Q: What is the target, and where does the binder sit?

A: It is an ACT domain-containing protein from an Armatimonadota bacterium, possibly just one domain of it. The site spans a helix, a neighboring strand and nearby loops. All structures and binding outcomes here are computed, not measured.

Q: We begin with a 91-residue minibinder and these sequences.

Target: MTDRTSIETARGISGVEVSLGHALVVVSGLSEEAWGQRMLEALGALKDADHSIDFLKVSSSGFSFVVPESQASSARDALCAAGFDAVVKEGRAILIVRAPNIRDESGLVARIAQLVVRSGATIEQVGDMHSSVQVVVEAAKVERAASVLRDCIGMVEIL

Starting binder: SLFEKFMASFLDRIRGLDLTMRIPNQLGTPFEVSVNGVSLKARVPDGNPDAVQLFSKDPGEEEFEFIVESDSLDELMEFAQKQIDKLKAAQ

Predicted complex (target, then binder):
């Protein structure tokens, strides 16, 4: 039935966007005691230095986030002045993978990650909020990764 | 503030989870975390600056659902723990 196929074409990946000109900031050295308070202090240092951060990835060792390359040194300096270890990885891009039914498709984030890795890119960070999956990769690898993902646009089948 | 105390306590309890967080402005509210469609949101209500509101969203849900508004850190953490358990299970 053609109508069933047409109704299902919005499932899976619906679009891929690339955002260039980013750096990844990786923060470590948070205290084992009062870890939550130390993280709040790190976020406060970024806020006090006029860095607004909408998207963080939290892990057991610390957290990471993306800023425009022009802001990376200032963000690192603010964190270091507040007593945190921060490393900047320049030359990063964000793949913005649109998937309106992300919450209805179990494992879609994992399959997007698999496709990106198979394209030859290293995944620095993955996040899924709203109707998108955002993947941070090396800028040099981003167009090949985007091409692989774009080949999947409009597919109804599991990726 | 109560919101800051909540944030610090909440962050301490999600230590070791691999999740996405949004803190989208200078006001520090709303605060939102998510893993695989499981989400928690916290905010300061407009008319009650000494309280915190909690909202949850589970997989398959379109919108956040209200959980509680409280001025008690212990009560907020008790309700948040239920969603923390879901976040852990979603890893």
């Amino acid at each position: 039935m053609t109508d069933r196929t047409s109704i299902e074409t919005a499932r899976g990946i619906s679009g891929v966007e690339v955002s260039l000109g980013h750096a990844l900031v990786v923060v470590s050295g948070l205290s084992e005691e009062a870890w939550g308070q130390r993280m709040l202090e790190a976020l406060g240092a970024l806020k006090d230095a006029d860095h607004s951060i909408d998207f963080l990835k939290v892990s057991s060792s610390g957290f990471s986030f993306v800023v425009p390359e022009s802001q990376a040194s200032s963000a690192r300096d603010a964190l270091c002045a507040a007593g945190f270890d921060a490393v900047v990885k320049e030359g990063r891009a964000i793949l913005i993978v649109r998937a309106p039914n992300i919450r209805d498709e179990s494992g879609l984030v994992a399959r997007i990650a698999q496709l990106v890795v198979r394209s030859g890119a290293t995944i620095e960070q993955v996040g899924d909020m709203h109707s998108s999956v955002q993947v941070v990769v090396e800028a040099a690898k981003v167009e090949r990764a985007a091409s692989v993902l774009r080949d999947c646009i409009g597919m109804v089948e599991i990726l | 503030s109560l919101f800051e105390k909540f944030m610090a306590s909440f962050l301490d309890r999600i230590r070791g989870l691999d999740l996405t967080m949004r803190i989208p402005n200078q006001l520090g509210t709303p605060f939102e975390v998510s893993v695989n469609g499981v989400s928690l949101k916290a905010r300061v209500p407009d008319g009650n600056p000494d309280a915190v509101q909690l909202f949850s969203k589970d997989p398959g849900e379109e919108e956040f659902e209200f959980i509680v508004e409280s001025d008690s850190l212990d009560e907020l953490m008790e309700f948040a723990q239920k969603q923390i358990d879901k976040l852990k299970a979603a890893q």

A: Every edit is to the binder, and each variant is compared with the template, the best design so far. Initially, the binder's first helix lies against the target's helix, and its first strand pairs with target Leu56 and Val58.

Q: Is a variant with glutamate 4 to leucine, threonine 20 to tryptophan, methionine 21 to leucine and lysine 57 to arginine predicted to be the better binder?

A: Yes, predicted better, and it becomes the template. Thr20 touched target Phe55 and Gly127; the larger Trp20 also reaches Leu56, Lys57, Gln125 and Val126, hydrogen bonding to the last one's backbone. Leu21 keeps methionine's backbone bond to target Leu56 and its contacts with Met39 and Val58. Binder positions 4 and 57 contribute little contact, but no single edit can be credited.

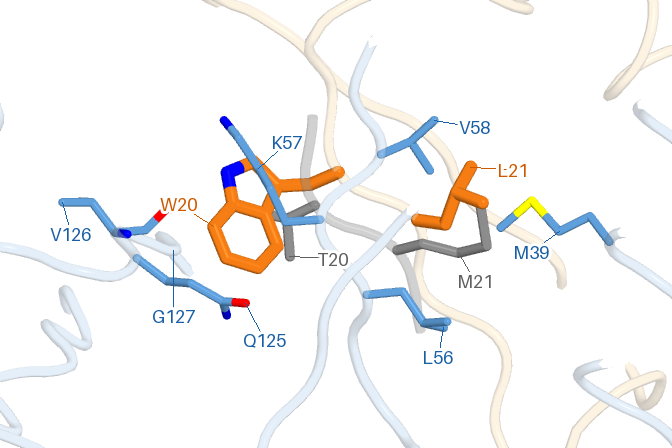
Threonine 20 to tryptophan and methionine 21 to leucine near target Met39, Val58 and Val126, with old side chains gray, new ones orange and target residues blue. Here and below, any dashes link polar atoms that lie close in one sampled model; only those that persist from model to model count as bonds in the text.

Q: How do leucine 17 to asparagine, tryptophan 20 to threonine, leucine 21 to isoleucine and arginine 22 to proline change affinity?

A: They probably lower it sharply, and no reliable pose emerges. Binder positions 20 to 22 lie in the pairing strand, where Arg22 rested on target Phe55. Proline lacks a backbone NH and may distort that strand, though the other edits could share the blame.

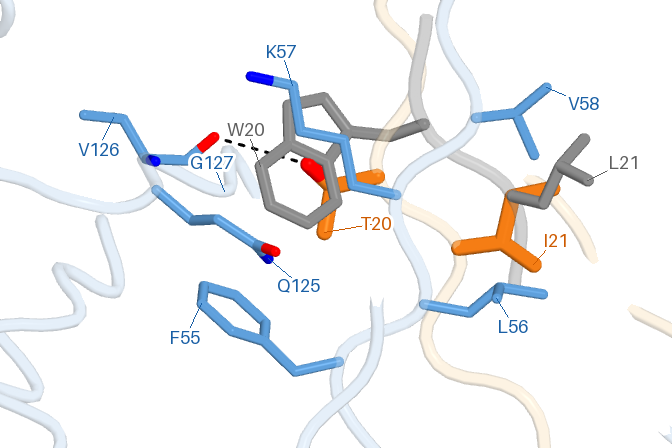
Tryptophan 20 to threonine and leucine 21 to isoleucine near target Phe55, Leu56 and Val58.

Q: Suppose someone swapped in leucine 21 to valine and arginine 22 to glycine. Would that be an upgrade?

A: No, a large predicted downgrade, with no dependable placement. Valine may be too short to reach target Met39 and Val58 as leucine did, while glycine removes the side chain on Phe55 and may loosen the strand.

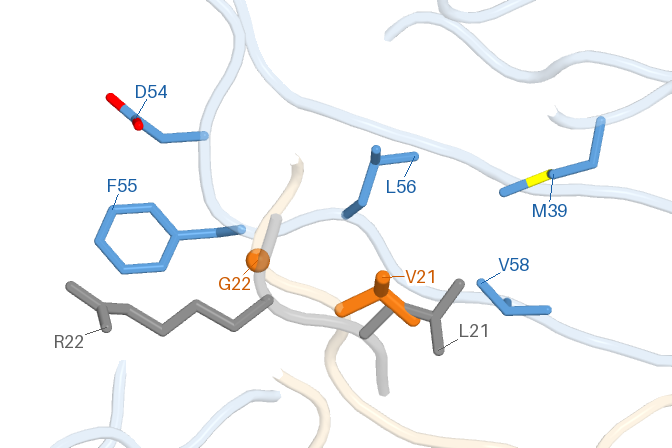
Leucine 21 to valine and arginine 22 to glycine near target Met39, Phe55 and Val58.

Q: Are leucine 11 to valine and leucine 21 to tyrosine predicted to make a better binder?

A: No, predicted far worse, with the pose uncertain. Leu11, on the first helix, touched target Trp35, Gly36, Met39 and Leu40, sharing Met39 with binder Leu21. Shortening one leucine and enlarging the other plausibly spoils this hydrophobic fit.

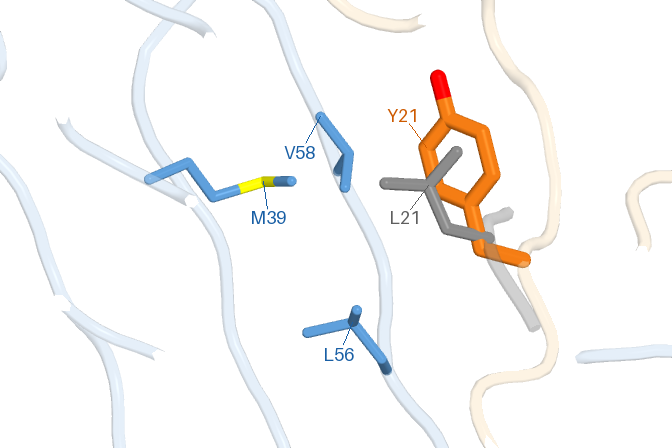
Leucine 21 to tyrosine near target Met39, Leu56 and Val58.

Q: What do leucine 4 to isoleucine and leucine 17 to tryptophan do to affinity?

A: They probably lower it. Both positions only graze the target, before and after. Elsewhere, binder Leu19 loses its packing against target Val58, and Trp20 against Leu56, so the bulky ring in the preceding loop may unsettle the strand.

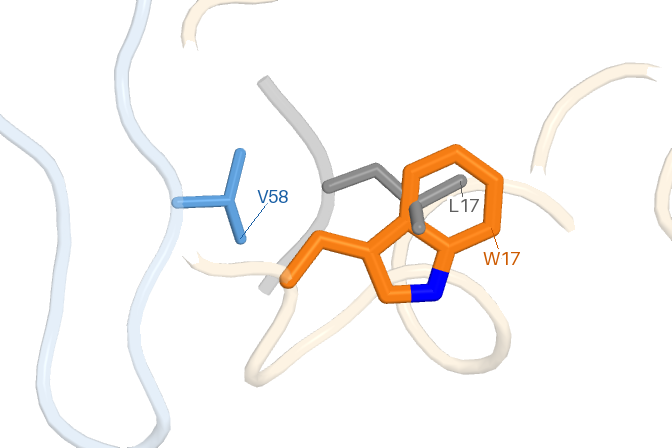
Leucine 17 to tryptophan near target Val58, with the old binder laid onto the new pose.

Q: Would proline 30 to glycine and alanine 51 to lysine be an upgrade?

A: Yes, a predicted upgrade, and both join the template. Neither position, in the second strand and a loop respectively, steadily touches the target before or after. Binder Leu4 settles against target Leu40, while Asp18 trades a salt bridge with target Lys57 for contact with Ser59. These shifts do not clearly explain the gain.

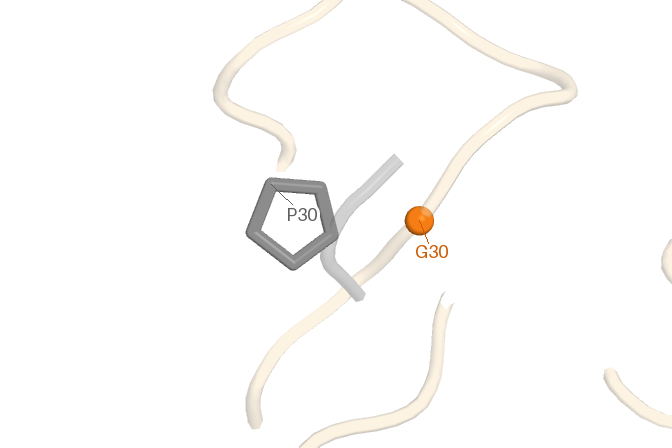
Proline 30 to glycine, with no target residue close enough to draw.

Q: Is the variant with leucine 21 to glycine and leucine 27 to tyrosine the better predicted binder?

A: No, predicted much worse, without a trustworthy pose. Glycine removes the side chain that sat against target Leu56 and Val58, probably leaving a gap. Tyrosine also replaces a loop leucine that touched target Leu43, so either edit could matter.

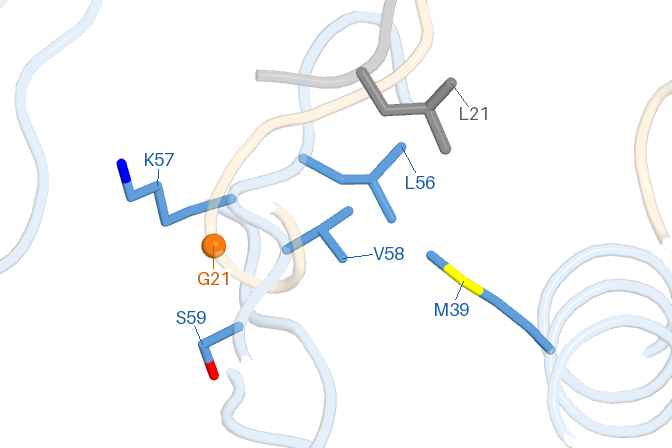
Leucine 21 to glycine near target Leu56 and Val58, with the variant laid onto the template's pose.

Q: How does affinity respond to methionine 7 to histidine, arginine 15 to valine, aspartate 18 to glutamate and arginine 22 to glutamate?

A: It probably falls steeply. His7 and Glu18 keep their positions' contacts with target Leu40 and Ser59. Val15 still touches target Trp35 but cannot make arginine's hydrogen bond to the Glu32 backbone. Glu22 leaves target Phe55, and binder Trp20 loses Val126. Losing the long arginine side chains is a plausible cause.

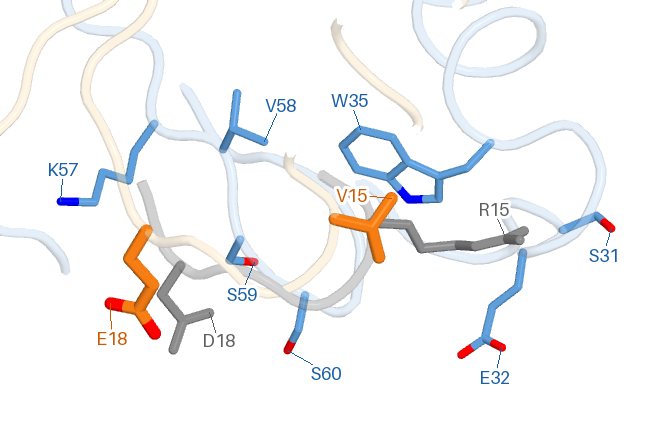
Arginine 15 to valine and aspartate 18 to glutamate near target Glu32, Trp35 and Ser59.

Q: Suppose we take tryptophan 20 to leucine and leucine 21 to threonine. An upgrade?

A: No, a severe predicted downgrade. Leu20 keeps target Phe55 and Gly127 and adds Met129, but loses the ring's other contacts. Thr21 retains the backbone bond to target Leu56, yet both it and binder Leu19 lose their packing against Val58. Small, polar threonine seems poorly suited to that hydrophobic patch.

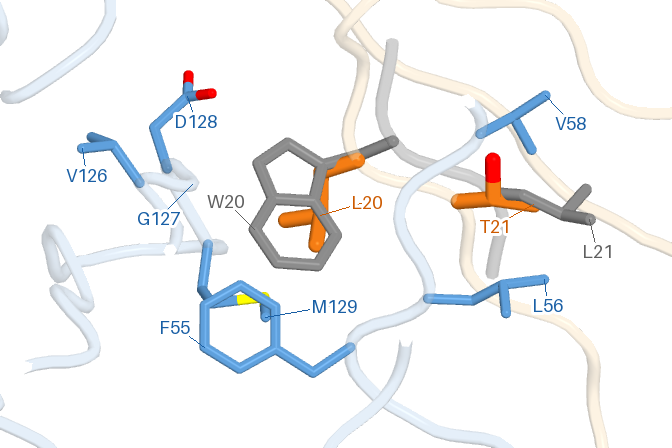
Tryptophan 20 to leucine and leucine 21 to threonine near target Phe55, Val58 and Met129.

Q: Are arginine 15 to tyrosine and arginine 22 to glutamate predicted to bind better?

A: No, predicted far worse, and the binder has no convincing position. The arginines that met target Glu32, Trp35 and Phe55 are again replaced together, so their roles remain entangled. Losing positive charge near acidic Glu32 may contribute.

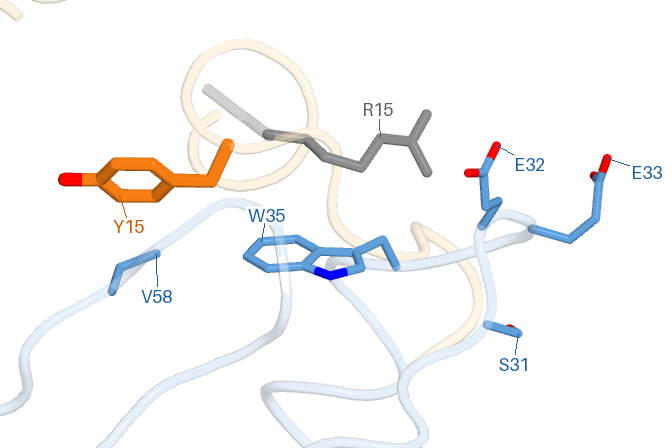
Arginine 15 to tyrosine near target Glu32 and Trp35, with the variant laid onto the template's pose.

Q: How do leucine 4 to isoleucine, leucine 11 to lysine, aspartate 18 to asparagine and glutamate 62 to glutamine affect affinity?

A: They probably reduce it greatly, leaving the pose unresolved. The likeliest culprit is Lys11, which puts a charge where leucine nestled against target Trp35 and Met39. The other edits are chemically milder but are not tested separately.

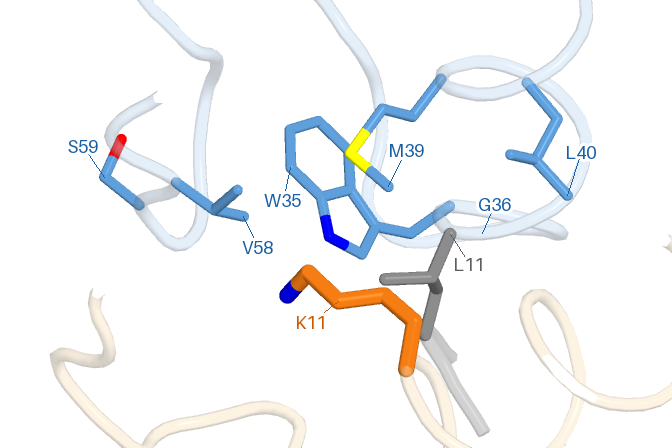
Leucine 11 to lysine near target Trp35, Met39 and Leu40.

Q: Would swapping in arginine 57 to alanine and glycine 60 to serine be an upgrade?

A: No, more of a wash by prediction, so the template stays. Alanine removes a positive charge on the binder's fourth strand near target Arg103, and Ser60 brushes that residue much as glycine did. The apparent repulsion seems to matter little.

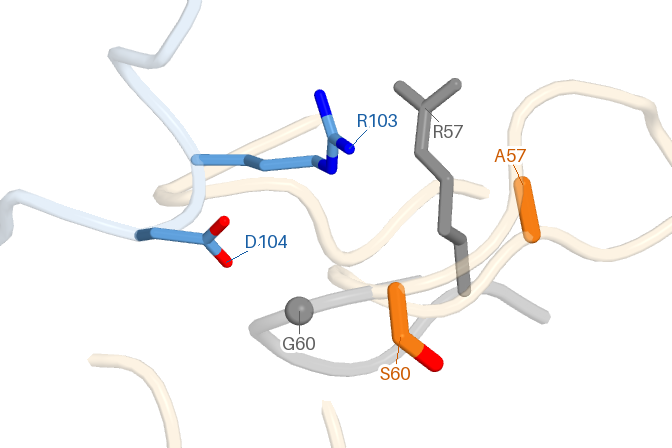
Arginine 57 to alanine and glycine 60 to serine near target Arg103 and Asp104.

Q: Is a variant with leucine 19 to glutamine and leucine 27 to tryptophan predicted to be better?

A: No, predicted much worse. Trp27 extends leucine's contact with target Leu43 to Leu40, Gly44 and Lys47. Polar Gln19, however, keeps the backbone bond to target Val58 while losing the packing against it. That loss may outweigh the added surface, or the ring may itself fit poorly.

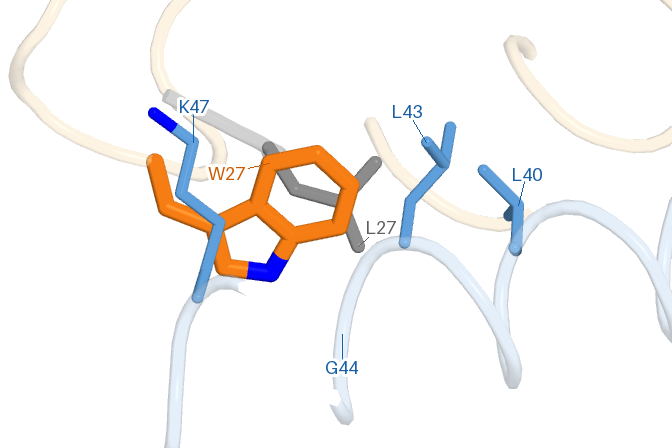
Leucine 27 to tryptophan near target Leu40, Leu43, Gly44 and Lys47.

Q: How do isoleucine 14 to valine and tryptophan 20 to threonine change affinity?

A: They probably raise it, and both enter the template. Position 14, on the first helix, makes no steady target contact either way. Thr20 keeps only target Phe55, while binder Ala8 gains Gly36. The contacts do not explain the gain, though threonine's preference for strands may help. Tryptophan's broad reach appears dispensable.

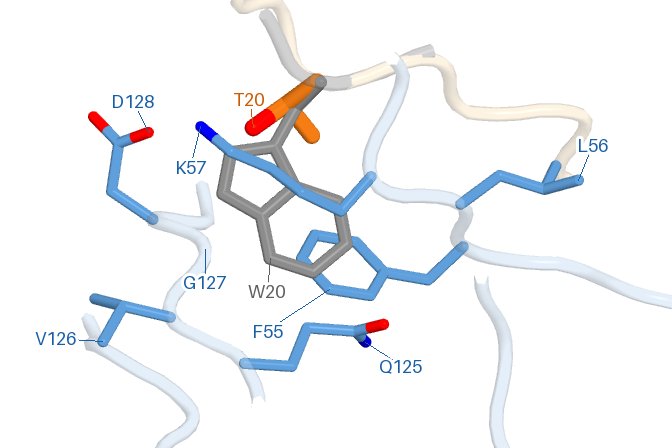
Tryptophan 20 to threonine near target Phe55, Val126 and Gly127.

Q: Suppose someone tried alanine 8 to leucine, leucine 21 to tyrosine, glutamate 32 to aspartate and arginine 57 to leucine. An upgrade?

A: No, a large predicted downgrade, and the pose shifts. Leu8 touches more of the target helix, Leu57 meets target His130, and Asp32 skims Met129. But Tyr21 leaves target Val58, and binder Leu19 loses its backbone bond there. Extra bulk may push the strands out of alignment.

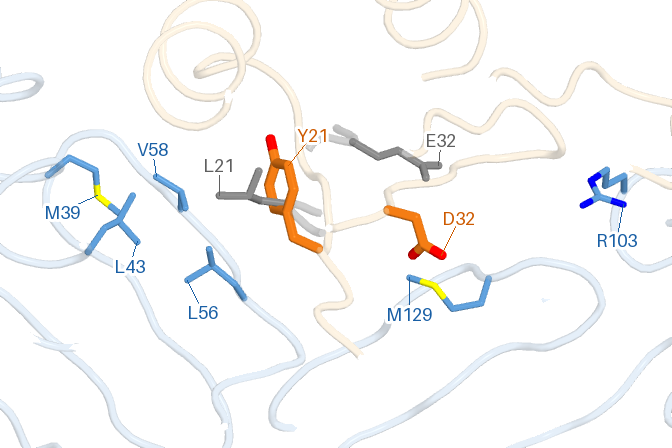
Leucine 21 to tyrosine and glutamate 32 to aspartate near target Leu56, Val58 and Met129.

Q: Are alanine 8 to leucine and leucine 19 to isoleucine predicted to give a better binder?

A: No, predicted far worse. Ile19 preserves leucine's contacts with target Val58, and Leu8 adds Gln37. Yet binder Leu4 loses target Leu40, Leu11 loses Met39, and Asp12 loses its bond to the Trp35 backbone. The Leu4 and Asp12 losses occur in both Leu8 variants, suggesting that it wedges the helices apart.

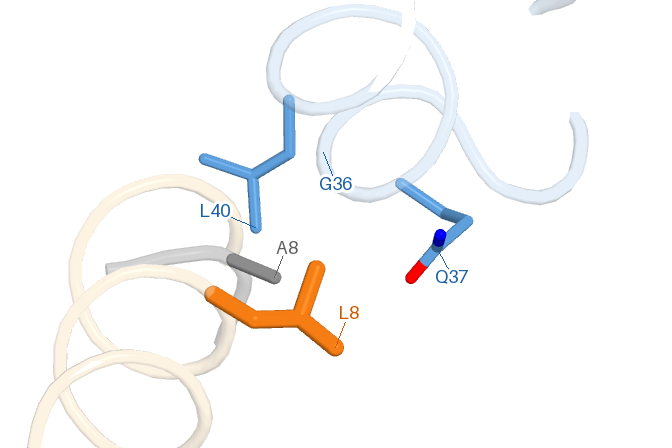
Alanine 8 to leucine near target Gly36, Gln37 and Leu40.

Q: What happens to affinity with leucine 17 to valine and glycine 60 to alanine?

A: It probably stays about the same, and neither edit is kept. Val17 grazes target Val58 and Ser59 as leucine did, and Ala60 gives up only faint contacts. A new salt bridge from binder Arg22 to target Asp54 brings no clear benefit.

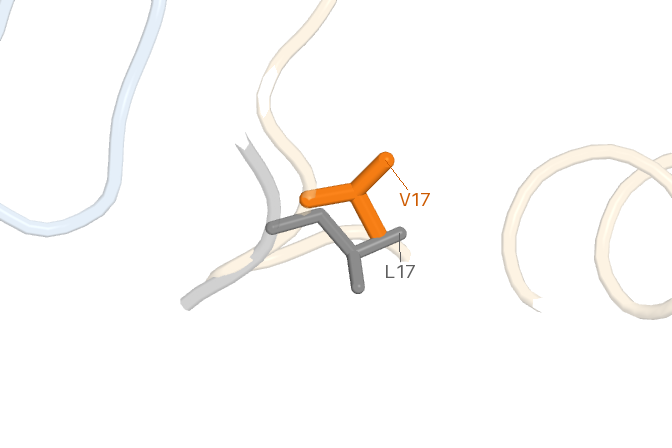
Leucine 17 to valine, with no target residue close enough to draw.

Q: Would leucine 11 to glutamine and leucine 19 to tryptophan be an upgrade?

A: No, a steep predicted downgrade, with no credible pose. Glutamine brings a polar group to where leucine met target Met39, and tryptophan may overcrowd the space beside Val58.

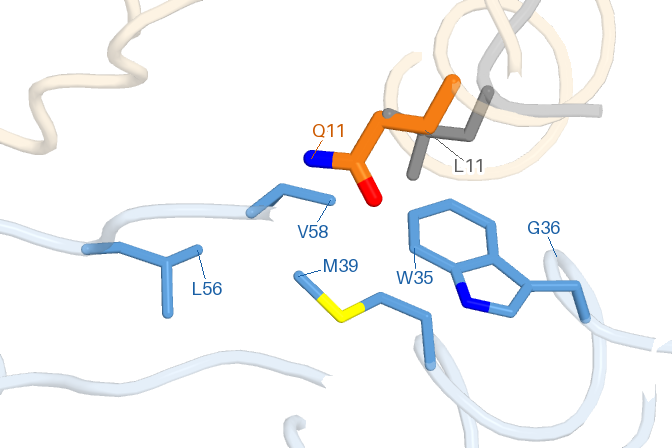
Leucine 11 to glutamine and leucine 19 to tryptophan near target Met39 and Val58.

Q: Which design is best overall?

A: The template formed by isoleucine 14 to valine and tryptophan 20 to threonine. It is predicted to bind far better than the start, with a confidently modelled interface. It differs from the start at Leu4, Val14, Leu21, Gly30, Lys51 and Arg57.

Final binder: SLFLKFMASFLDRVRGLDLTLRIPNQLGTGFEVSVNGVSLKARVPDGNPDKVQLFSRDPGEEEFEFIVESDSLDELMEFAQKQIDKLKAAQ

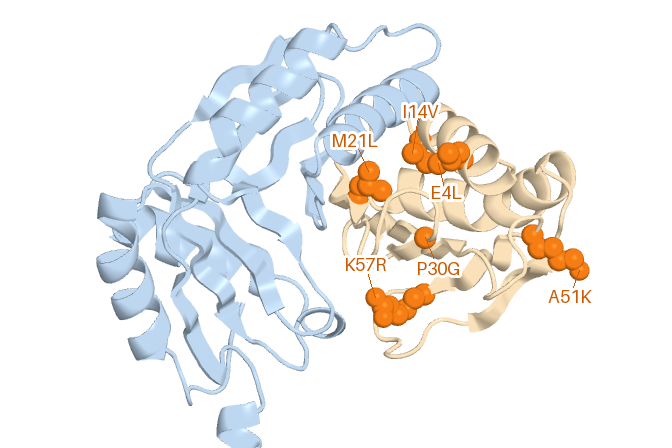
The final complex, with the target pale blue, the binder pale orange and side chains that differ from the start as orange spheres.

Q: What does this target want from a binder?

A: The predictions favor backbone pairing from binder positions 19, 21 and 23 to target Val58, Leu56 and Asp54, with leucines at 11, 19 and 21 covering Met39, Leu56 and Val58. They favor small Ala8 against target Gly36, and hydrophobic side chains at 4, 7, 23 and 27 against Leu40 and Leu43. Binder Asp12 and Arg15 supply hydrogen bonds to the target backbone, while Thr20 and Arg22 rest on Phe55.

Since edits come in groups, the cautions are inferences: avoid polar residues at binder positions 11 and 19, bulk at 8, small or aromatic residues at 21, and replacing both arginines at 15 and 22. Positions 57 and 60 look tolerant, and more contact alone does not reliably improve predicted binding.